Interviewer: The target is a bacterial nucleoid-associated protein: MSILDQGKMLLKAKQMQKELKNIEVEAQSGDGSITVVVNGEMHLKELTLDESFLKPENKRQLEKNIQQTISEAMSRAQAITAEKTREIMKGMNLNIPGL

The starting design is a 91-residue minibinder: MSSSRERRRLRRRVRRAVRRIYRRLRERFKPQQQEPYLEEVRALRRRARRNAGNAEALRRVLLGAYFLLLVLEMFERRQEDNFDDVKIVIS

How does it sit on the target?

Designer: Every structure and outcome here is a computed prediction, untested by experiment. The binder's second helix lies along the target's helix from Q78 to M89. Its third helix meets target residues including M9, A13 and M16, then runs past the loop around E41 and H43. Its final strand pairs with the target's strand from K45 to L49. Each round is compared with the best design so far, the reference.

Interviewer: The first round makes two binder edits, R59Q and D81N. R59 has no lasting target contact, while D81 hydrogen-bonds to target H43. If built, would this variant beat the reference?

Designer: Probably not; it is predicted to fall short, so the start remains the reference. Q59 makes no steady contact either, and N81 only grazes H43. A neutral amide may be a poorer partner for histidine than aspartate is, though the two edits aren't separated.

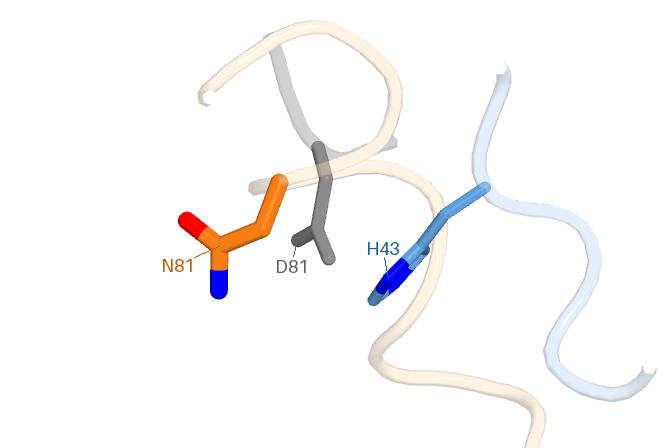
D81N beside target H43, with the old side chain gray, the new one orange and target residues blue. In every panel, a dashed line is a polar contact in that particular model; only those that persist from model to model count as bonds in the text.

Interviewer: Next is F67Y. In the third helix, F67 nestles among target M9, K12, A13, M16, T85, I88, M89 and M92. Should I prioritize it?

Designer: No, predicted binding falls sharply, and the complex has no reliable placement. The pocket is largely nonpolar, so an added hydroxyl probably finds neither room nor a hydrogen-bond partner.

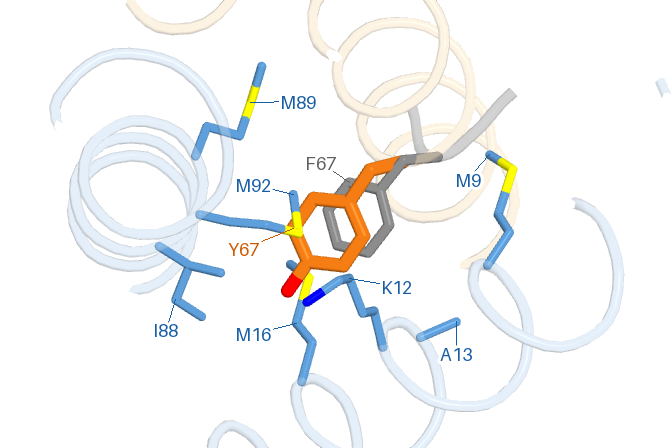
F67Y among target M9, A13, M16, I88 and M92.

Interviewer: D85T comes with S91V. The binder's loop residue D85 brushes target K45, and its strand residue S91 pairs through the backbone with target L49 and E51. How would you classify the effect on binding?

Designer: Decreased, in the prediction. T85 skims target L44 and K45, while V91 keeps the backbone bonds and adds contact with target T48. The contacts don't explain the loss.

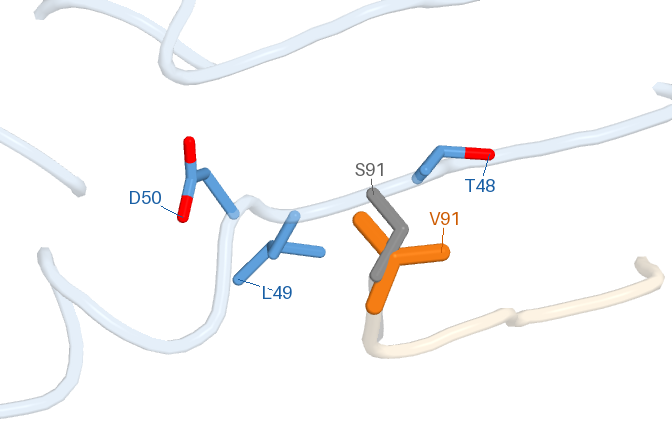
S91V beside target T48, L49 and D50.

Interviewer: Now N51I with F67Q. N51, in the second helix, just reaches target L99, and F67 fills that pocket. Can I order this without worrying about losing binding?

Designer: No, binding is expected to drop steeply, and no dependable pose emerges. Glutamine would put a polar amide where a ring sat among methionines. That is the likelier cause, but N51I could contribute.

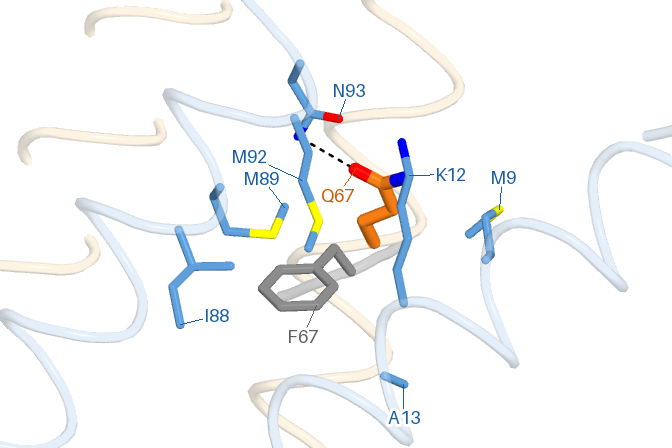
F67Q among target M9, A13, I88, M89 and M92.

Interviewer: What about L68Q and L70I, both in the third helix? L68 lightly touches target T85 and M89, and L70 rests on target M9. Would that outdo the reference?

Designer: Probably not; it is predicted to be far weaker, with no trustworthy pose. Glutamine adds polarity beside the pocket, and isoleucine branches close to the backbone, which suits helices less well. Either could disturb the packing.

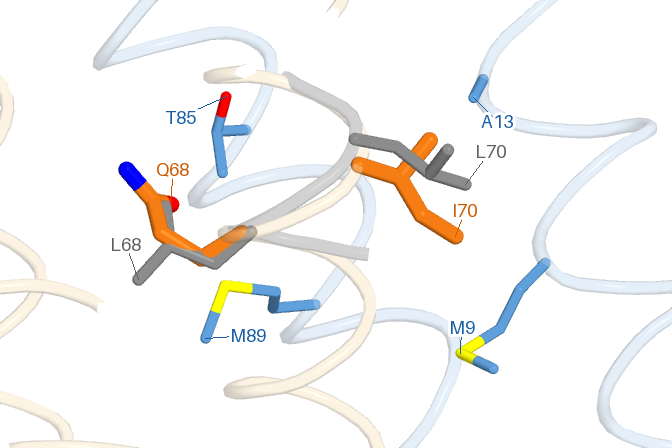
L70I and L68Q near target M9, A13, T85 and M89.

Interviewer: The next round pairs Q32N with E40L in the second helix. Q32 has no steady target contact, and E40 lies against target R86. Is this one a priority?

Designer: Yes, predicted binding rises, and it becomes the reference. N32 hydrogen-bonds to target S71 and makes a backbone hydrogen bond with target S75. L40 covers target A82, T85 and R86. A short amide seems suited to the serines, and leucine to the nonpolar parts of that helix face, but I can't divide the credit.

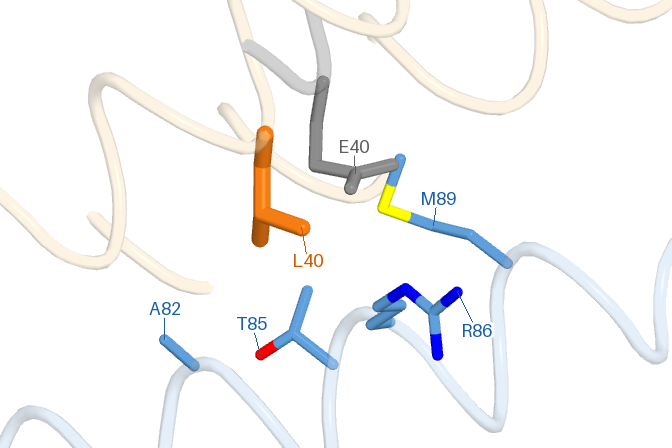
E40L against target A82, T85, R86 and M89.

Interviewer: Then F75R. In the new reference, binder F75 leans on target L20, E41 and T81. Is binding increased, decreased or unchanged?

Designer: About unchanged, as modelled, so the edit isn't kept. R75 still touches E41 and T81, loses L20 and hydrogen-bonds to the backbone of target G40. The polar gain may simply offset the lost nonpolar packing.

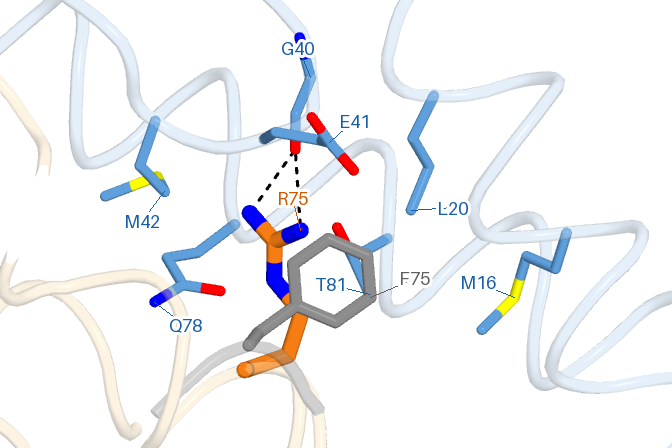
F75R near target L20, G40, E41 and T81.

Interviewer: And F67H? The binder's ring currently contacts target M9, K12, A13, T85, I88 and M92. Could I order it without risking binding?

Designer: No, a large drop is predicted, and the binder's position becomes uncertain. Histidine is aromatic but smaller and more polar, so the pocket appears to need more than a flat ring.

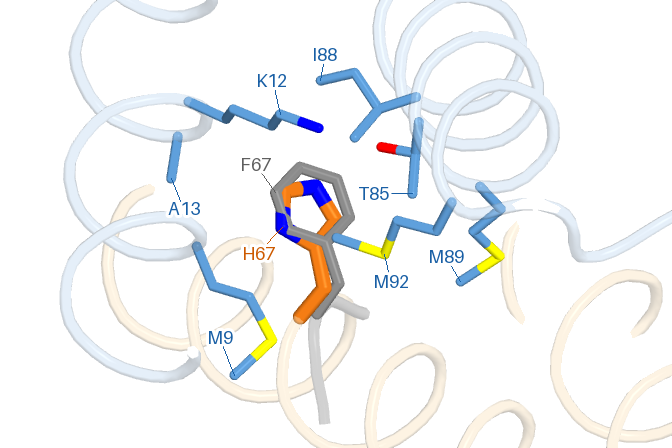
F67H among target M9, A13, T85, I88 and M92.

Interviewer: Now F75Q, replacing the ring that meets target L20, E41 and T81. Would it bind better than the reference?

Designer: Most likely, yes, by the prediction, and it is carried forward. Q75 hydrogen-bonds to the target's G40 backbone and to Q78 and T81, while still resting on T81. Binder Q79 also gains contact with target M42. An amide both donates and accepts hydrogen bonds, which plausibly lets it link the target's loop and helix where arginine bonded only to the loop.

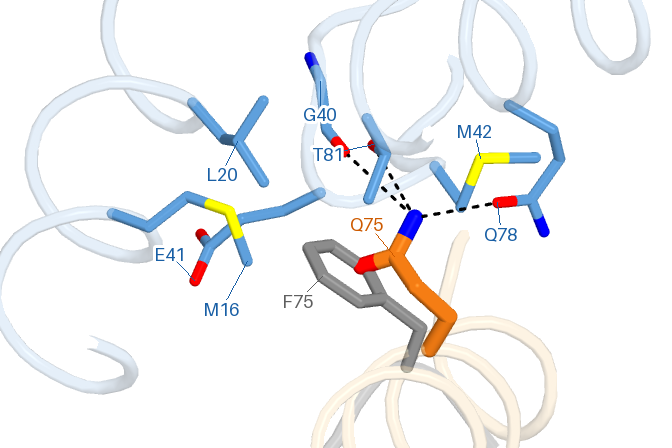
F75Q near target G40, E41, Q78 and T81.

Interviewer: Next come L44E and F83L. Binder L44 sits on target M89, and binder F83 sits on the target's own L44. Should I put this high on my list?

Designer: No, predicted binding falls a long way, and the pose shifts. E44 only grazes target P97, and L83 holds no steady contact. The binder's first helix now meets target L47, L49 and L54, while N32 loses its serine bonds. Removing two nonpolar contacts probably unsettles the arrangement, though their shares are unknown.

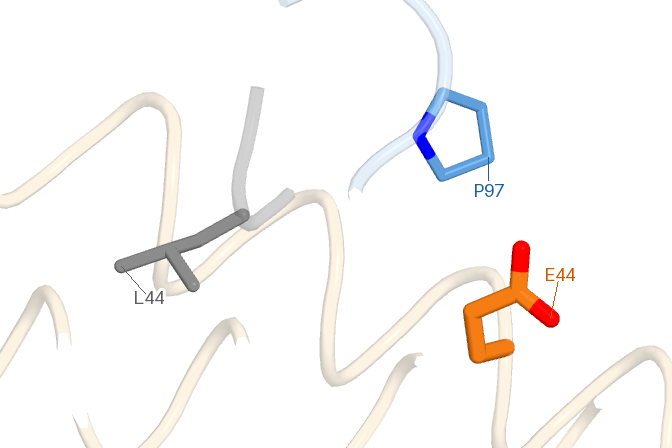
L44E near target P97, with the old binder laid onto the new pose.

Interviewer: How would you classify F67D together with F83L? F67 occupies the pocket by target M9 and M92, and F83 touches target L44.

Designer: Predicted binding is greatly decreased, with no credible pose. Burying aspartate's charge among nonpolar side chains should be costly, which fits the other replacements of F67. F83L again has a companion, so its own effect stays unclear.

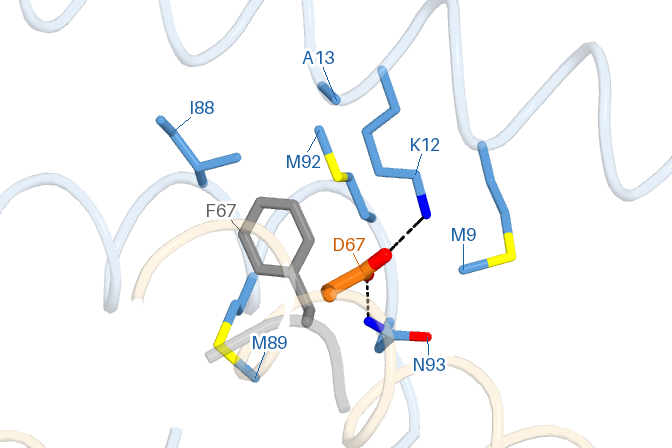
F67D among target M9, A13, I88, M89 and M92.

Interviewer: Now N82A, late in the third helix. N82 hydrogen-bonds to the backbone of target M42, touches target H43 and shares a backbone bond with target L44. Is it safe to order?

Designer: Yes, binding is expected to improve, and this becomes the reference. A82 keeps only the backbone bond to L44, but binder R78 gains hydrogen bonds with target H43, and binder Q33 gains one with target Q78. Alanine favors helices, and its small size may let its neighbors settle closer.

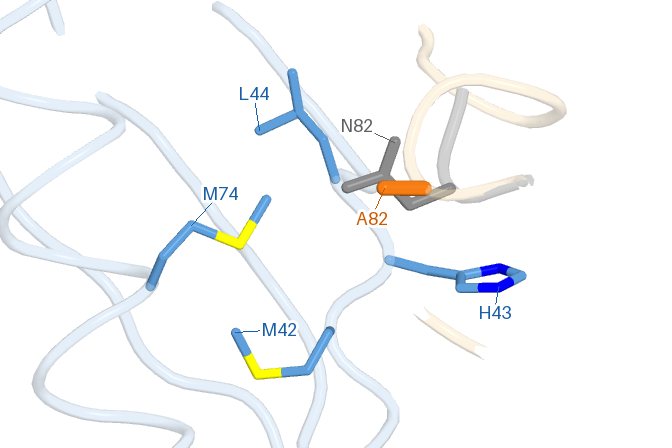
N82A near target M42, H43, L44 and M74.

Interviewer: What about Y37F, in the second helix? Y37 hydrogen-bonds to target Q78 and lies against target Q78, T81 and A82. Would that variant come out ahead?

Designer: Probably not; predicted binding is weaker. F37 keeps the packing but has no hydroxyl for the hydrogen bond. Binder F29 and Q33 also lose interactions with Q78, which suggests that the hydroxyl helps organize a small network there.

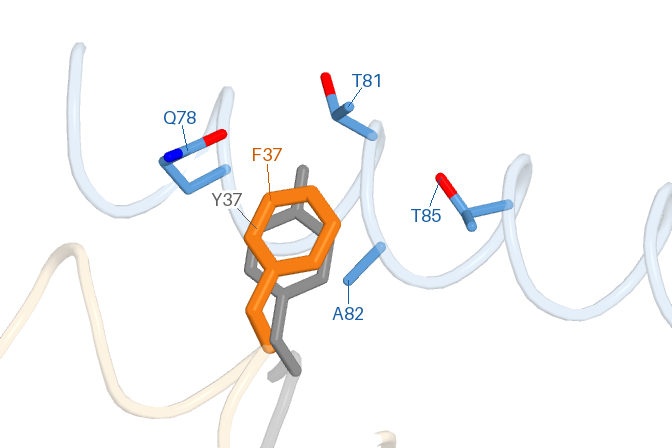
Y37F against target Q78, T81, A82 and T85.

Interviewer: Then R13E with F83Y. R13, in the first helix, makes no steady target contact, and F83 rests on target L44. Do they deserve priority?

Designer: No particular reason; predicted binding is about the same, and neither is kept. E13 stays clear of the target, and Y83 keeps the L44 contact. This site seems to have room for a hydroxyl.

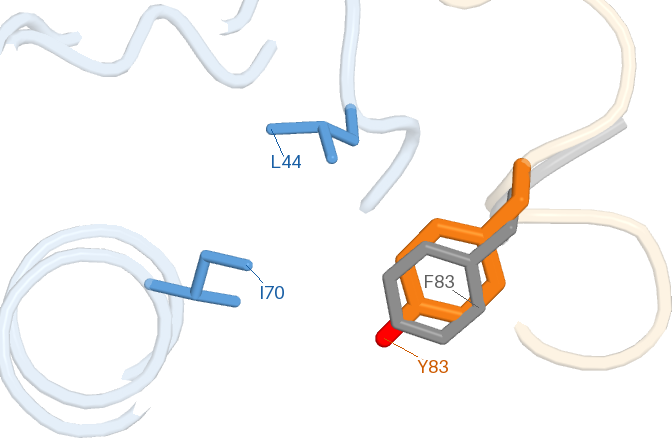
F83Y beside target L44 and I70.

Interviewer: The next round combines Y37F with M74I. Y37 has its bond and packing around target Q78, and binder M74 touches target Q17. Which way does binding go?

Designer: Down, and by a lot, in the prediction. F37 again loses its hydrogen bond. I74 still touches Q17, but binder Q33 rearranges and F67 loses target A13. Since Y37F alone cost less, M74I seems to add harm here, perhaps because a branched side chain fits this helix less easily than flexible methionine.

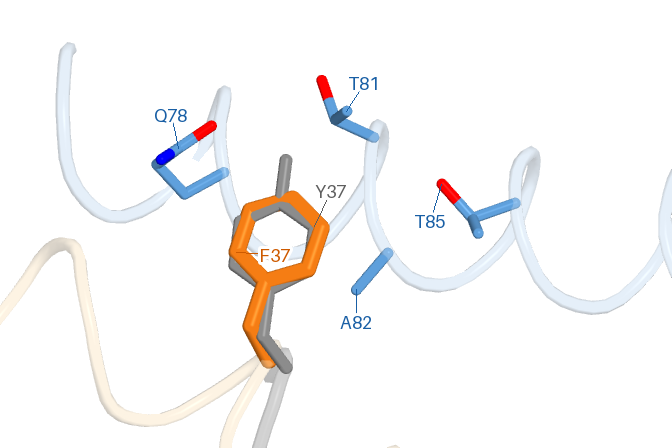
Y37F beside target Q78, T81, A82 and T85.

Interviewer: Now L63E. In the third helix, L63 contacts target M1, M9 and M92. Can I order it without losing binding?

Designer: Yes, binding is predicted to hold roughly steady, though the reference stays. E63 keeps M9, loses the other two methionines and sits near the like charge of target D5. The contacts don't explain why that costs so little.

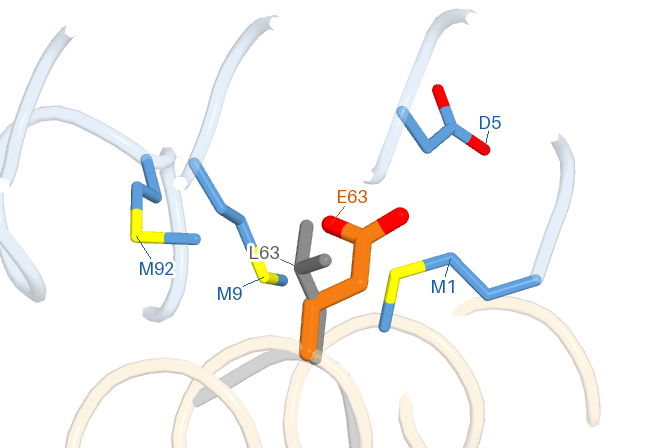
L63E near target M1, D5, M9 and M92.

Interviewer: Next are Q75R and D81E. Q75 hydrogen-bonds to target G40, Q78 and T81, and D81 to target H43. Would the pair beat the reference?

Designer: Probably not; it is predicted to fall far short. R75 keeps the G40 backbone bond and touches target E41 and T81, but gives up the other two bonds. E81 hardly reaches H43, and binder R78 loses its hold on that histidine too. Both polar networks thin out, so both edits may contribute.

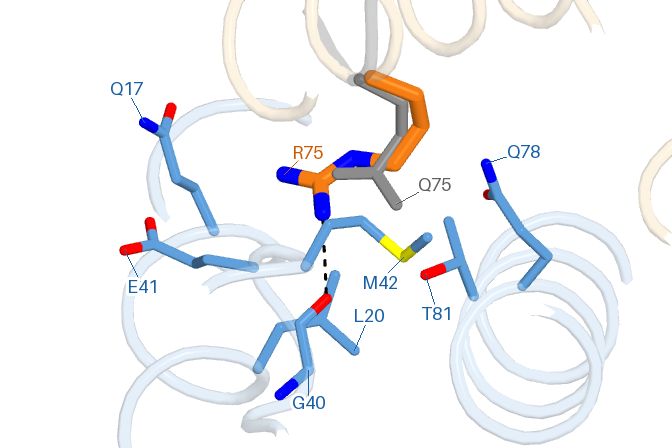
Q75R near target G40, E41, Q78 and T81.

Interviewer: And R13E alone, where the binder's arginine has no lasting contact with the target? Should I prioritize that?

Designer: There is no particular reason to; modelled binding is essentially unchanged, and it isn't adopted. E13 makes no steady contact either, which probably explains why the charge can be reversed. This also suggests that F83Y was close to neutral, with no hidden cancellation.

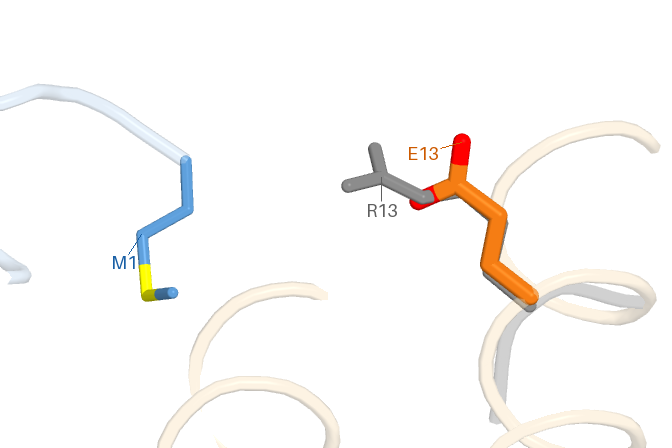
R13E with target M1.

Interviewer: Now Q75L, replacing the amide bonded to target G40, Q78 and T81. How do you classify its effect?

Designer: Binding is predicted to decrease. L75 still rests on T81, but leucine's side chain cannot make those hydrogen bonds, and binder Q79 loses target M42. With phenylalanine and arginine also behind glutamine, the site appears to reward well-matched polar groups over bulk.

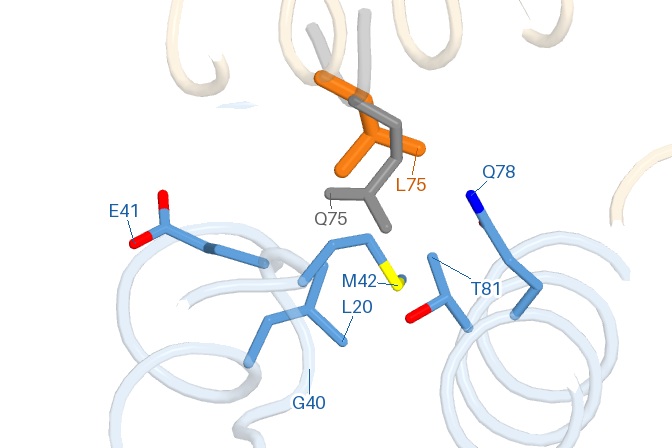
Q75L near target G40, E41, Q78 and T81.

Interviewer: Which design is best overall?

Designer: The one carrying Q32N, E40L, F75Q and N82A. It is predicted to bind far better than the start, with a confidently modelled interface.

Its sequence is: MSSSRERRRLRRRVRRAVRRIYRRLRERFKPNQQEPYLELVRALRRRARRNAGNAEALRRVLLGAYFLLLVLEMQERRQEDAFDDVKIVIS

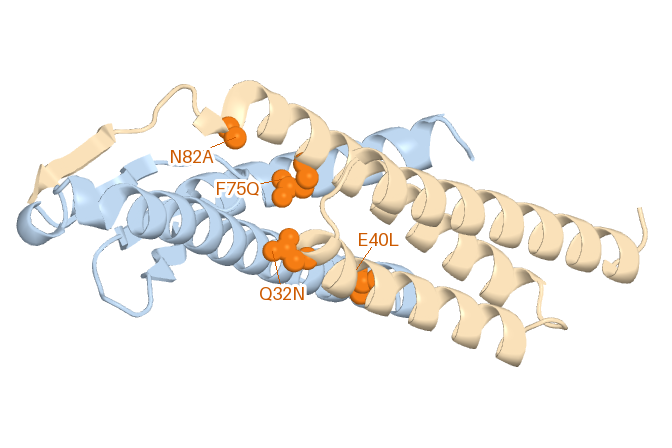
The final complex, with the target pale blue, the binder pale orange and side chains that differ from the start as orange spheres.

Interviewer: So what does this target want from a binder?

Designer: The predictions favor phenylalanine at binder position 67, in the pocket around target M9, A13, I88 and M92. Every variant with a polar or charged replacement there, even tyrosine, loses a reliable pose. Nearby, they favor keeping binder L44, L68, L70 and M74, although those were changed only in pairs.

They also favor closely matched polar groups. Binder Q75 links target G40, Q78 and T81, the Y37 hydroxyl bonds to target Q78, and binder R78 and D81 engage target H43, with a small alanine at 82 alongside. Binder N32 and L40 help as a pair, one meeting serines and the other covering the target's helix. The final strand pairs with the target through its backbone, and a ring at binder 83, phenylalanine or tyrosine, suits target L44.

Binder positions 13 and 63 tolerate glutamate without gain. On these predictions, avoid putting polarity into the pocket at 67, removing the hydroxyl at 37, or trading the amide at 75 for a larger or purely nonpolar side chain.